Biochemist: How does a binder grip a site where greasy side chains lie among charges and loop backbone that needs hydrogen bonds? The target is a bacterial thioredoxin-like fold domain-containing protein, and the binder is a nanobody, numbered sequentially along its chain.

Target: MKIQILGMGCSKCHILFNNTQAALQELGLPAELEKVEDFDRIAQAGVLQTPALRVDGKVILSGQTATVERLKSLLADCQSASSPSGNAQAKH

Starting nanobody: QLQLVESGGGLVQAGGSLRLSCTASGSTALEGWFRQGPGKEREFVAVIIVSSGKAYYVDSVKGRFTISRDNAKNTLYLQMNSLKSEDTAVYYCAAVRGMGSSEAYWGKGTRVTVSS

Folding the sequences together gives this model.
């Protein structure tokens, strides 16, 4: 599982990164976690709103942070089913 | 508030071409096209960085679609060539005002139907 936090180093970006890291630890989930802070790479991923959470090439959240508990639920859904949480922004 | 108005959608035969337009009411940093096909989630199509003119595309449209801007008219274009039935969707113009923004602005969408 490869996870990217896309954003240009803002406070919301740090919150999402830290909470994602905490969620992975609490789940005991082995994943590669990367910060993507280059604007060209963010644009290339098709991400308009930052911060964004991208799991195995799919954007799960954008333009928001999330609590550790919400992130645990979202990440568990990515692991277990072919249908990740469908609550990502429709305007994505 | 930034407003985006799309136009250019319609019915077109497979293999045909169509050009979509989107006029923005103010300045933007990143502009793009997204689409939502019947029963599908909205997907990224193409994006252009306003300051540099660099463009990026989803793999399925590379070589067929071209995103561009007319800076004088503040208008974004999507030239769609070699259209396929799977390109049938509502196409949305989208933009952010600044790099790293948490807020995006969306148009109402323009419908493209590709008949076989």
């Amino acid at each position: 599982m490869k996870i990217q936090i896309l954003g240009m180093g803002c406070s919301k970006c740090h919150i999402l990164f830290n909470n994602t890291q905490a969620a992975l630890q609490e789940l005991g989930l082995p994943a590669e976690l990367e910060k993507v802070e280059d604007f060209d790479r963010i644009a290339q991923a098709g991400v308009l709103q930052t911060p964004a959470l991208r799991v195995d090439g799919k954007v799960i959240l954008s333009g928001q942070t999330a609590t550790v508990e919400r992130l645990k639920s979202l990440l568990a859904d990515c692991q277990s089913a072919s249908s990740p949480s469908g609550n990502a922004q429709a305007k994505h | 508030q930034l407003q985006l108005v799309e136009s250019g959608g319609g019915l077109v035969q497979a293999g045909g071409s169509l050009r979509l337009s989107c006029t923005a009411s103010g300045s933007t940093a990143l502009e793009g096209w997204f689409r939502q096909g019947p029963g599908k989630e909205r997907e990224f199509v193409a994006v252009i960085i306003v300051s540099s003119g660099k463009a990026y595309y989803v793999d399925s449209v590379k070589g067929r679609f071209t995103i561009s801007r007319d800076n004088a008219k503040n208008t974004l274009y999507l030239q769609m060539n070699s259209l396929k039935s799977e390109d049938t969707a509502v196409y949305y113009c989208a933009a952010v005002r600044g790099m790293g923004s948490s807020e995006a602005y969306w148009g109402k969408g323009t419908r493209v139907t590709v008949s076989s």

Structural biologist: It has to cover the target's helical F39 and A43 and loop residue L48 while accommodating polar neighbours such as D40, Q49 and T50. All structures and binding outcomes here are computed, not measured.

Biochemist: Binder L30 rests against target F39, A43 and L48. Is L30Y predicted to be good or bad for binding?

Structural biologist: Good, and it becomes the baseline. Y30 keeps those partners, adds target V47 and hydrogen-bonds to its backbone. Tyrosine probably suits a greasy patch with a polar edge. Elsewhere, binder S102 gains a hydrogen bond to target K12, while binder I49 leaves target D40 and A43.

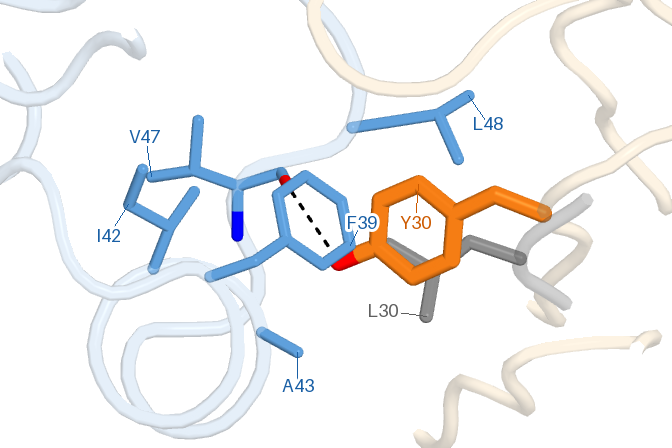
L30Y, with the old side chain gray, the new one orange, and target F39, I42, A43, V47 and L48 blue. In every panel, a dashed line is a polar contact in that particular model; the description keeps to bonds found in a majority of the models.

Biochemist: Binder S101 pairs backbone to backbone with target T50. S101R would impair predicted recognition. True?

Structural biologist: True, severely. R101 only grazes T50, and the hydrogen bonds from binder Y56 and S102 to target D40 and K12 disappear too. The long side chain may dislodge the binder's loop.

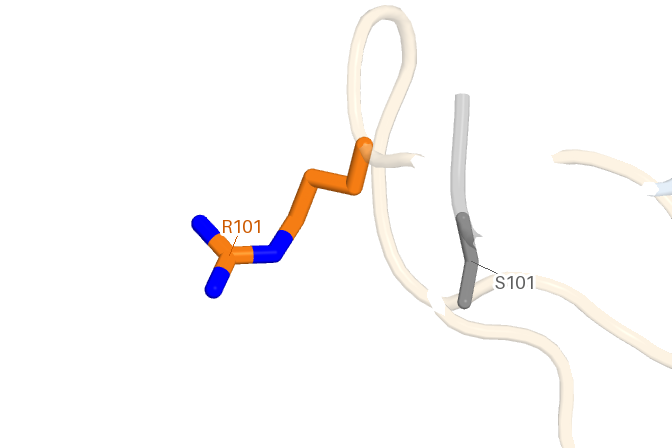
S101R, with no target residue near enough to draw.

Biochemist: Binder G98 has no steady target contact. Summarise the expected consequence of G98E.

Structural biologist: Enhanced binding is predicted, making L30Y/G98E the baseline. E98 has no steady partner either, so contacts don't explain the gain.

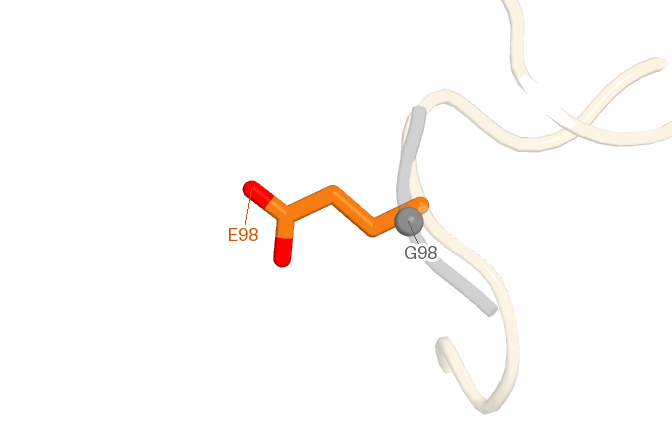
G98E, with no target residue near enough to draw.

Biochemist: Binder Y30 touches target F39, A43, V47 and L48. Is Y30M expected to bind worse?

Structural biologist: Yes, worse. M30 keeps only A43 and L48, and binder F44 loses target A45. Methionine is greasy and flexible, but apparently cannot stand in for the ring and its hydroxyl.

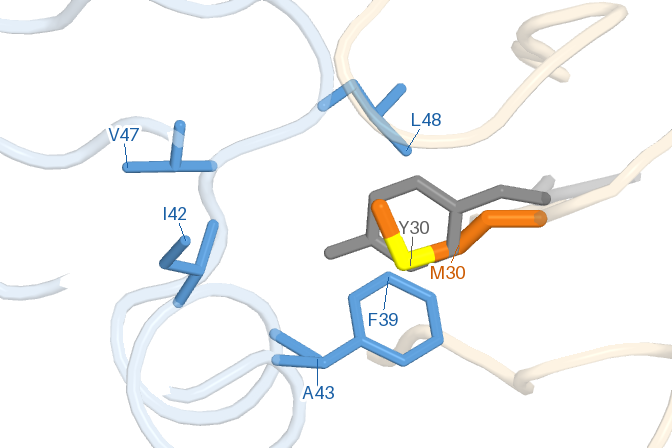
Y30M beside target F39, I42, A43, V47 and L48.

Biochemist: Binder A104 sits against target Q49. Is A104L good or bad in the predictions?

Structural biologist: Very bad. L104 touches target L48 as well as Q49, but binder V96 loses L48, and binder G100 and S101 lose their backbone bonds to target T50. The extra bulk probably wedges the two loops apart.

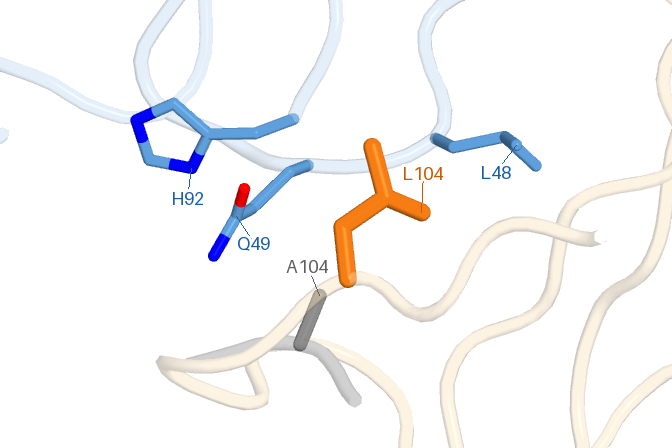
A104L beside target L48, Q49 and H92.

Biochemist: Binder Y30 hydrogen-bonds to the backbone of target V47. Reverting it with Y30L would impair modelled recognition. True?

Structural biologist: True, greatly. L30 touches just target F39 and L48. The V47 bond goes, as does the one from binder S102 to target K12, suggesting that tyrosine still matters with binder E98 present.

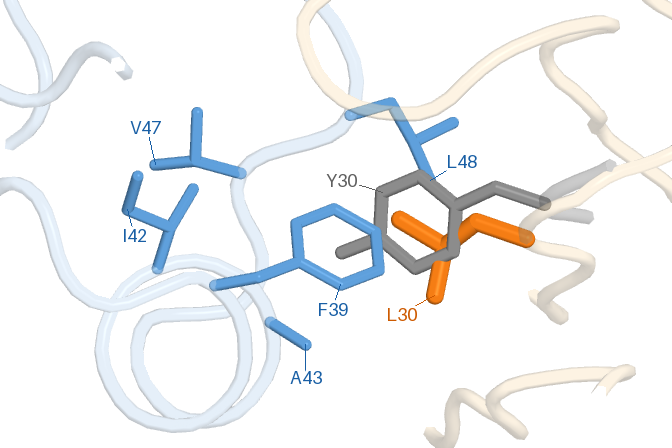
Y30L beside target F39, I42, A43, V47 and L48.

Biochemist: Binder M99 leans on target F39. What is the predicted consequence of M99F?

Structural biologist: Reduced binding. F99 still meets F39, so the contacts offer no explanation. Perhaps a flexible chain fits this surface better than a rigid ring.

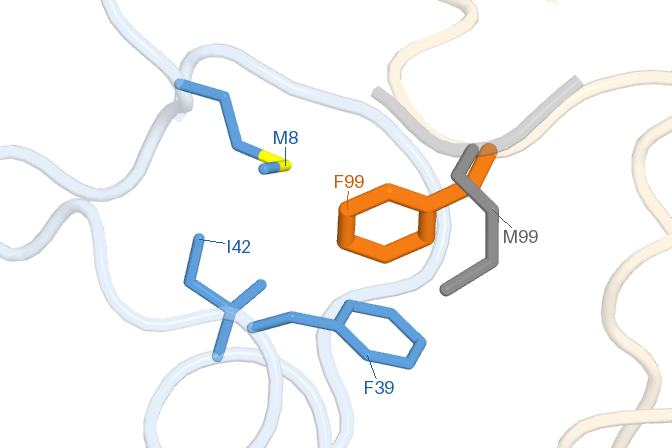
M99F beside target M8, F39 and I42.

Biochemist: Binder S101 still pairs with target T50 now that the baseline carries E98. Is S101R expected to bind worse here?

Structural biologist: Yes, worse. R101 merely brushes target L48, Q49 and T50. The backbone pairing is again lost, along with binder S102's bond to target K12. Even a backbone bond seems to depend on the side chain attached.

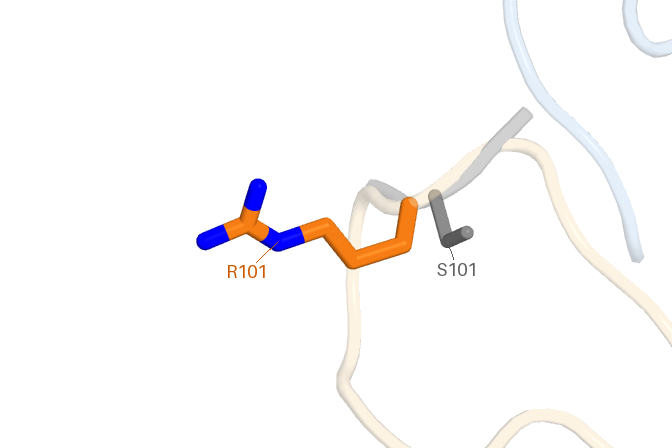
S101R in the L30Y/G98E background, with no target residue near enough to draw.

Biochemist: Binder S102 hydrogen-bonds to target K12, uses its backbone to bond target Q49, and touches target G63. Is the prediction for S102L good or bad?

Structural biologist: Bad, by a wide margin. L102 retains Q49 and G63 but touches K12 without a hydrogen bond. Putting hydrocarbon beside that charge is probably costly, and new contacts from binder A104 and W106 to target L48 don't compensate.

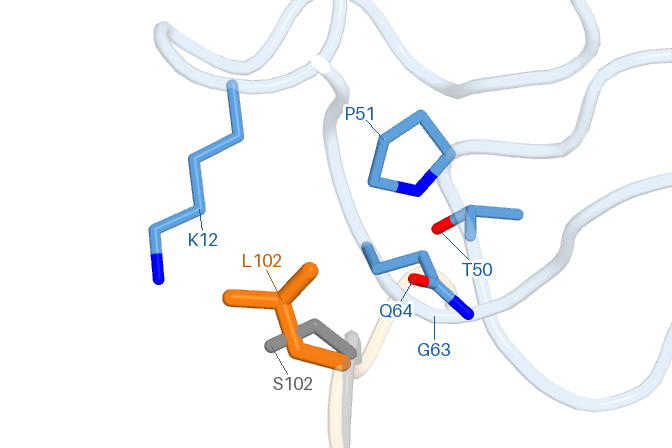
S102L beside target K12, T50, P51, G63 and Q64.

Biochemist: S102V puts a smaller hydrocarbon in place of that same partner of target K12. It would impair predicted recognition. True?

Structural biologist: True, though less than leucine does. V102 keeps target Q49 and G63 but loses K12. Both replacements remove the hydroxyl, which suggests that its hydrogen bond is useful.

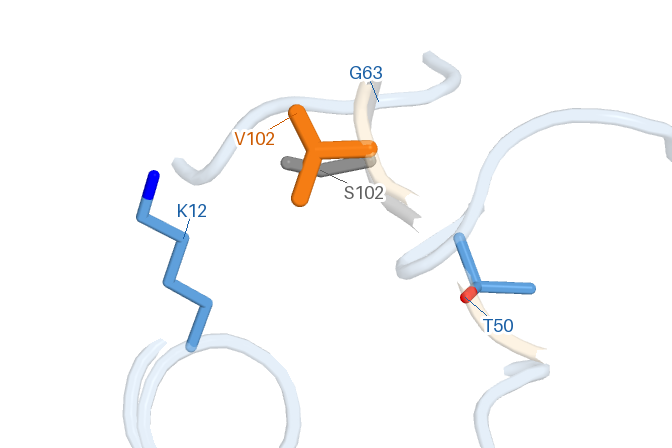
S102V beside target K12, T50 and G63.

Biochemist: Binder Y30 spans target F39, A43, V47 and L48. Summarise the computed effect of Y30W.

Structural biologist: Greatly reduced predicted binding. The variant cannot be placed reliably on the target, so its contacts are unknown. The larger indole may simply not fit.

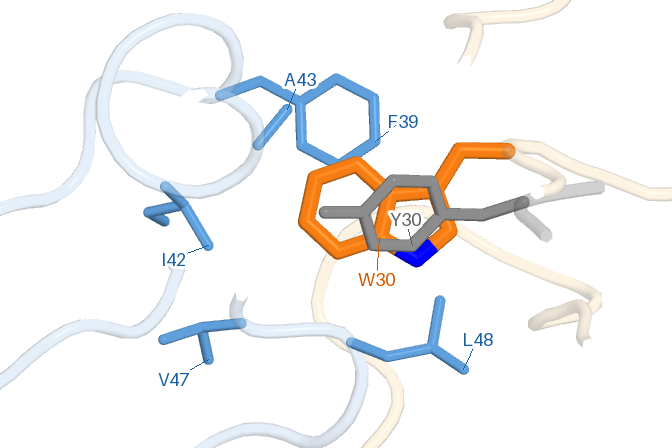
Y30W with target F39, I42, A43, V47 and L48.

Biochemist: And is Y30I, replacing the tyrosine on that same patch, expected to bind worse?

Structural biologist: Yes, far worse. I30 reaches only target L48, and binder F44 loses target A45. A short, branched side chain probably cannot span the patch, and it offers no hydrogen bond.

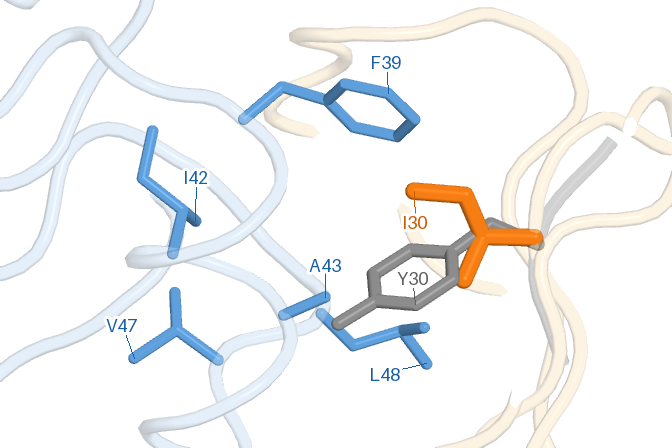
Y30I beside target F39, I42, A43, V47 and L48.

Biochemist: Binder Y56 hydrogen-bonds to target D40 and lies along D40, A43 and Q44 of that helix. Is Y56R good or bad for modelled binding?

Structural biologist: Very bad. R56 forms a salt bridge with D40 and keeps A43, but loses Q44, while binder F44 loses target A45. Binder K54 already pairs with D40, so another positive charge may add too little to repay losing the ring.

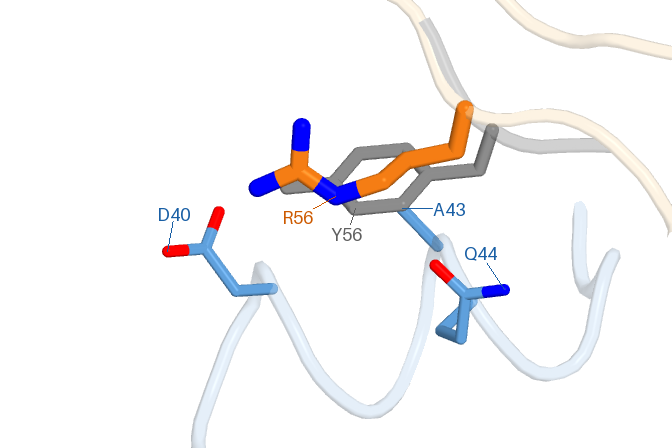
Y56R beside target D40, A43 and Q44.

Biochemist: Binder V96 contacts target L48. V96T would impair predicted recognition. True?

Structural biologist: Not true; recognition is predicted to improve, and V96T joins the baseline. T96 keeps L48, which binder A104 and W106 now touch as well. Threonine has nearly valine's shape and may let its neighbours settle closer, though its hydroxyl shows no bond to the target.

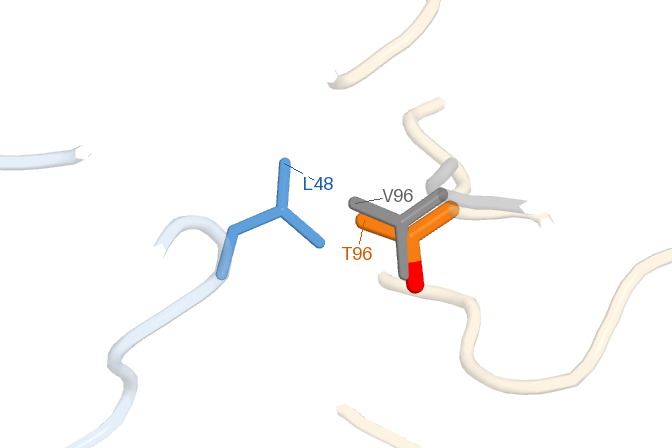
V96T beside target L48.

Biochemist: Binder E103 only skims target Q49. What binding consequence is expected of E103M?

Structural biologist: Sharply reduced binding, with no dependable modelled arrangement of the complex. That faint contact doesn't explain it. The glutamate might support the loop's shape or the charge balance.

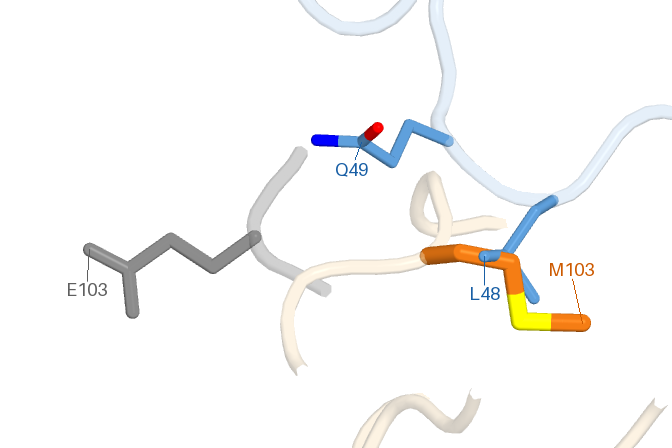
E103M laid onto the earlier design's pose, with target L48 and Q49.

Biochemist: Y30G removes the binder side chain covering target F39, A43, V47 and L48. Is this variant predicted to bind worse?

Structural biologist: Yes, far worse. G30 hardly reaches target L48, and binder A104 and W106 lose it. Binder V47 picks up target G46 and L48, and binder I49 picks up target A43, but apparently they cannot fill the gap.

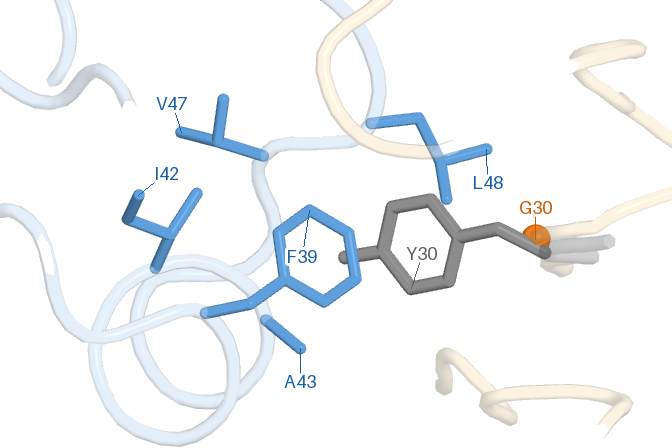
Y30G beside target F39, I42, A43, V47 and L48.

Biochemist: Which design comes out best overall?

Structural biologist: L30Y/V96T/G98E, which is predicted to bind far better than the start and has a confidently modelled interface.

Final nanobody: QLQLVESGGGLVQAGGSLRLSCTASGSTAYEGWFRQGPGKEREFVAVIIVSSGKAYYVDSVKGRFTISRDNAKNTLYLQMNSLKSEDTAVYYCAATREMGSSEAYWGKGTRVTVSS

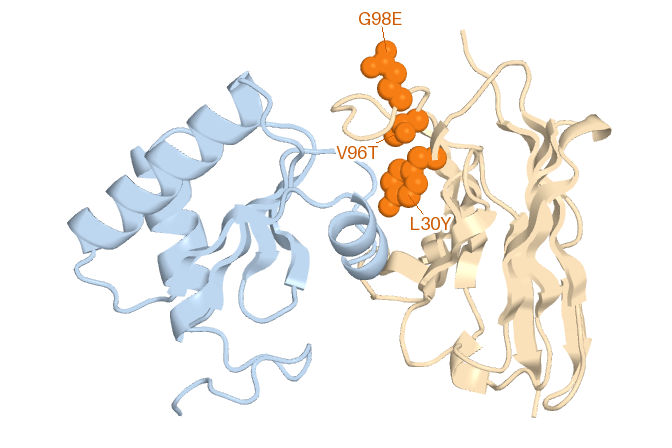
The final complex, with the target pale blue, the binder pale orange, and the side chains changed by L30Y/V96T/G98E as orange spheres.

Biochemist: So what does this target want from a binder?

Structural biologist: The predictions favor two binder tyrosines that combine packing with hydrogen bonding. Y30 covers target F39, A43 and L48 and bonds to the backbone of target V47. Y56 lies along the helix and bonds to target D40, which also forms a salt bridge with binder K54. Binder F34, T96, A104 and W106 surround target L48, with threonine preferred to valine at 96.

Against the target's loop, they favor small binder residues: G100 and S101 for backbone bonds to target T50, S102 for bonds to target K12 and Q49, and alanine at 104. They also prefer binder M99 against target F39, and glutamate at binder positions 98 and 103, for reasons the contacts leave open.

In the binder, they disfavor aliphatic residues, glycine or tryptophan at 30, arginine at 56 or 101, phenylalanine at 99, hydrocarbon at 102, methionine at 103 and leucine at 104. An added contact or salt bridge appears to be a poor trade when it costs the existing hydrogen bonds and close fit.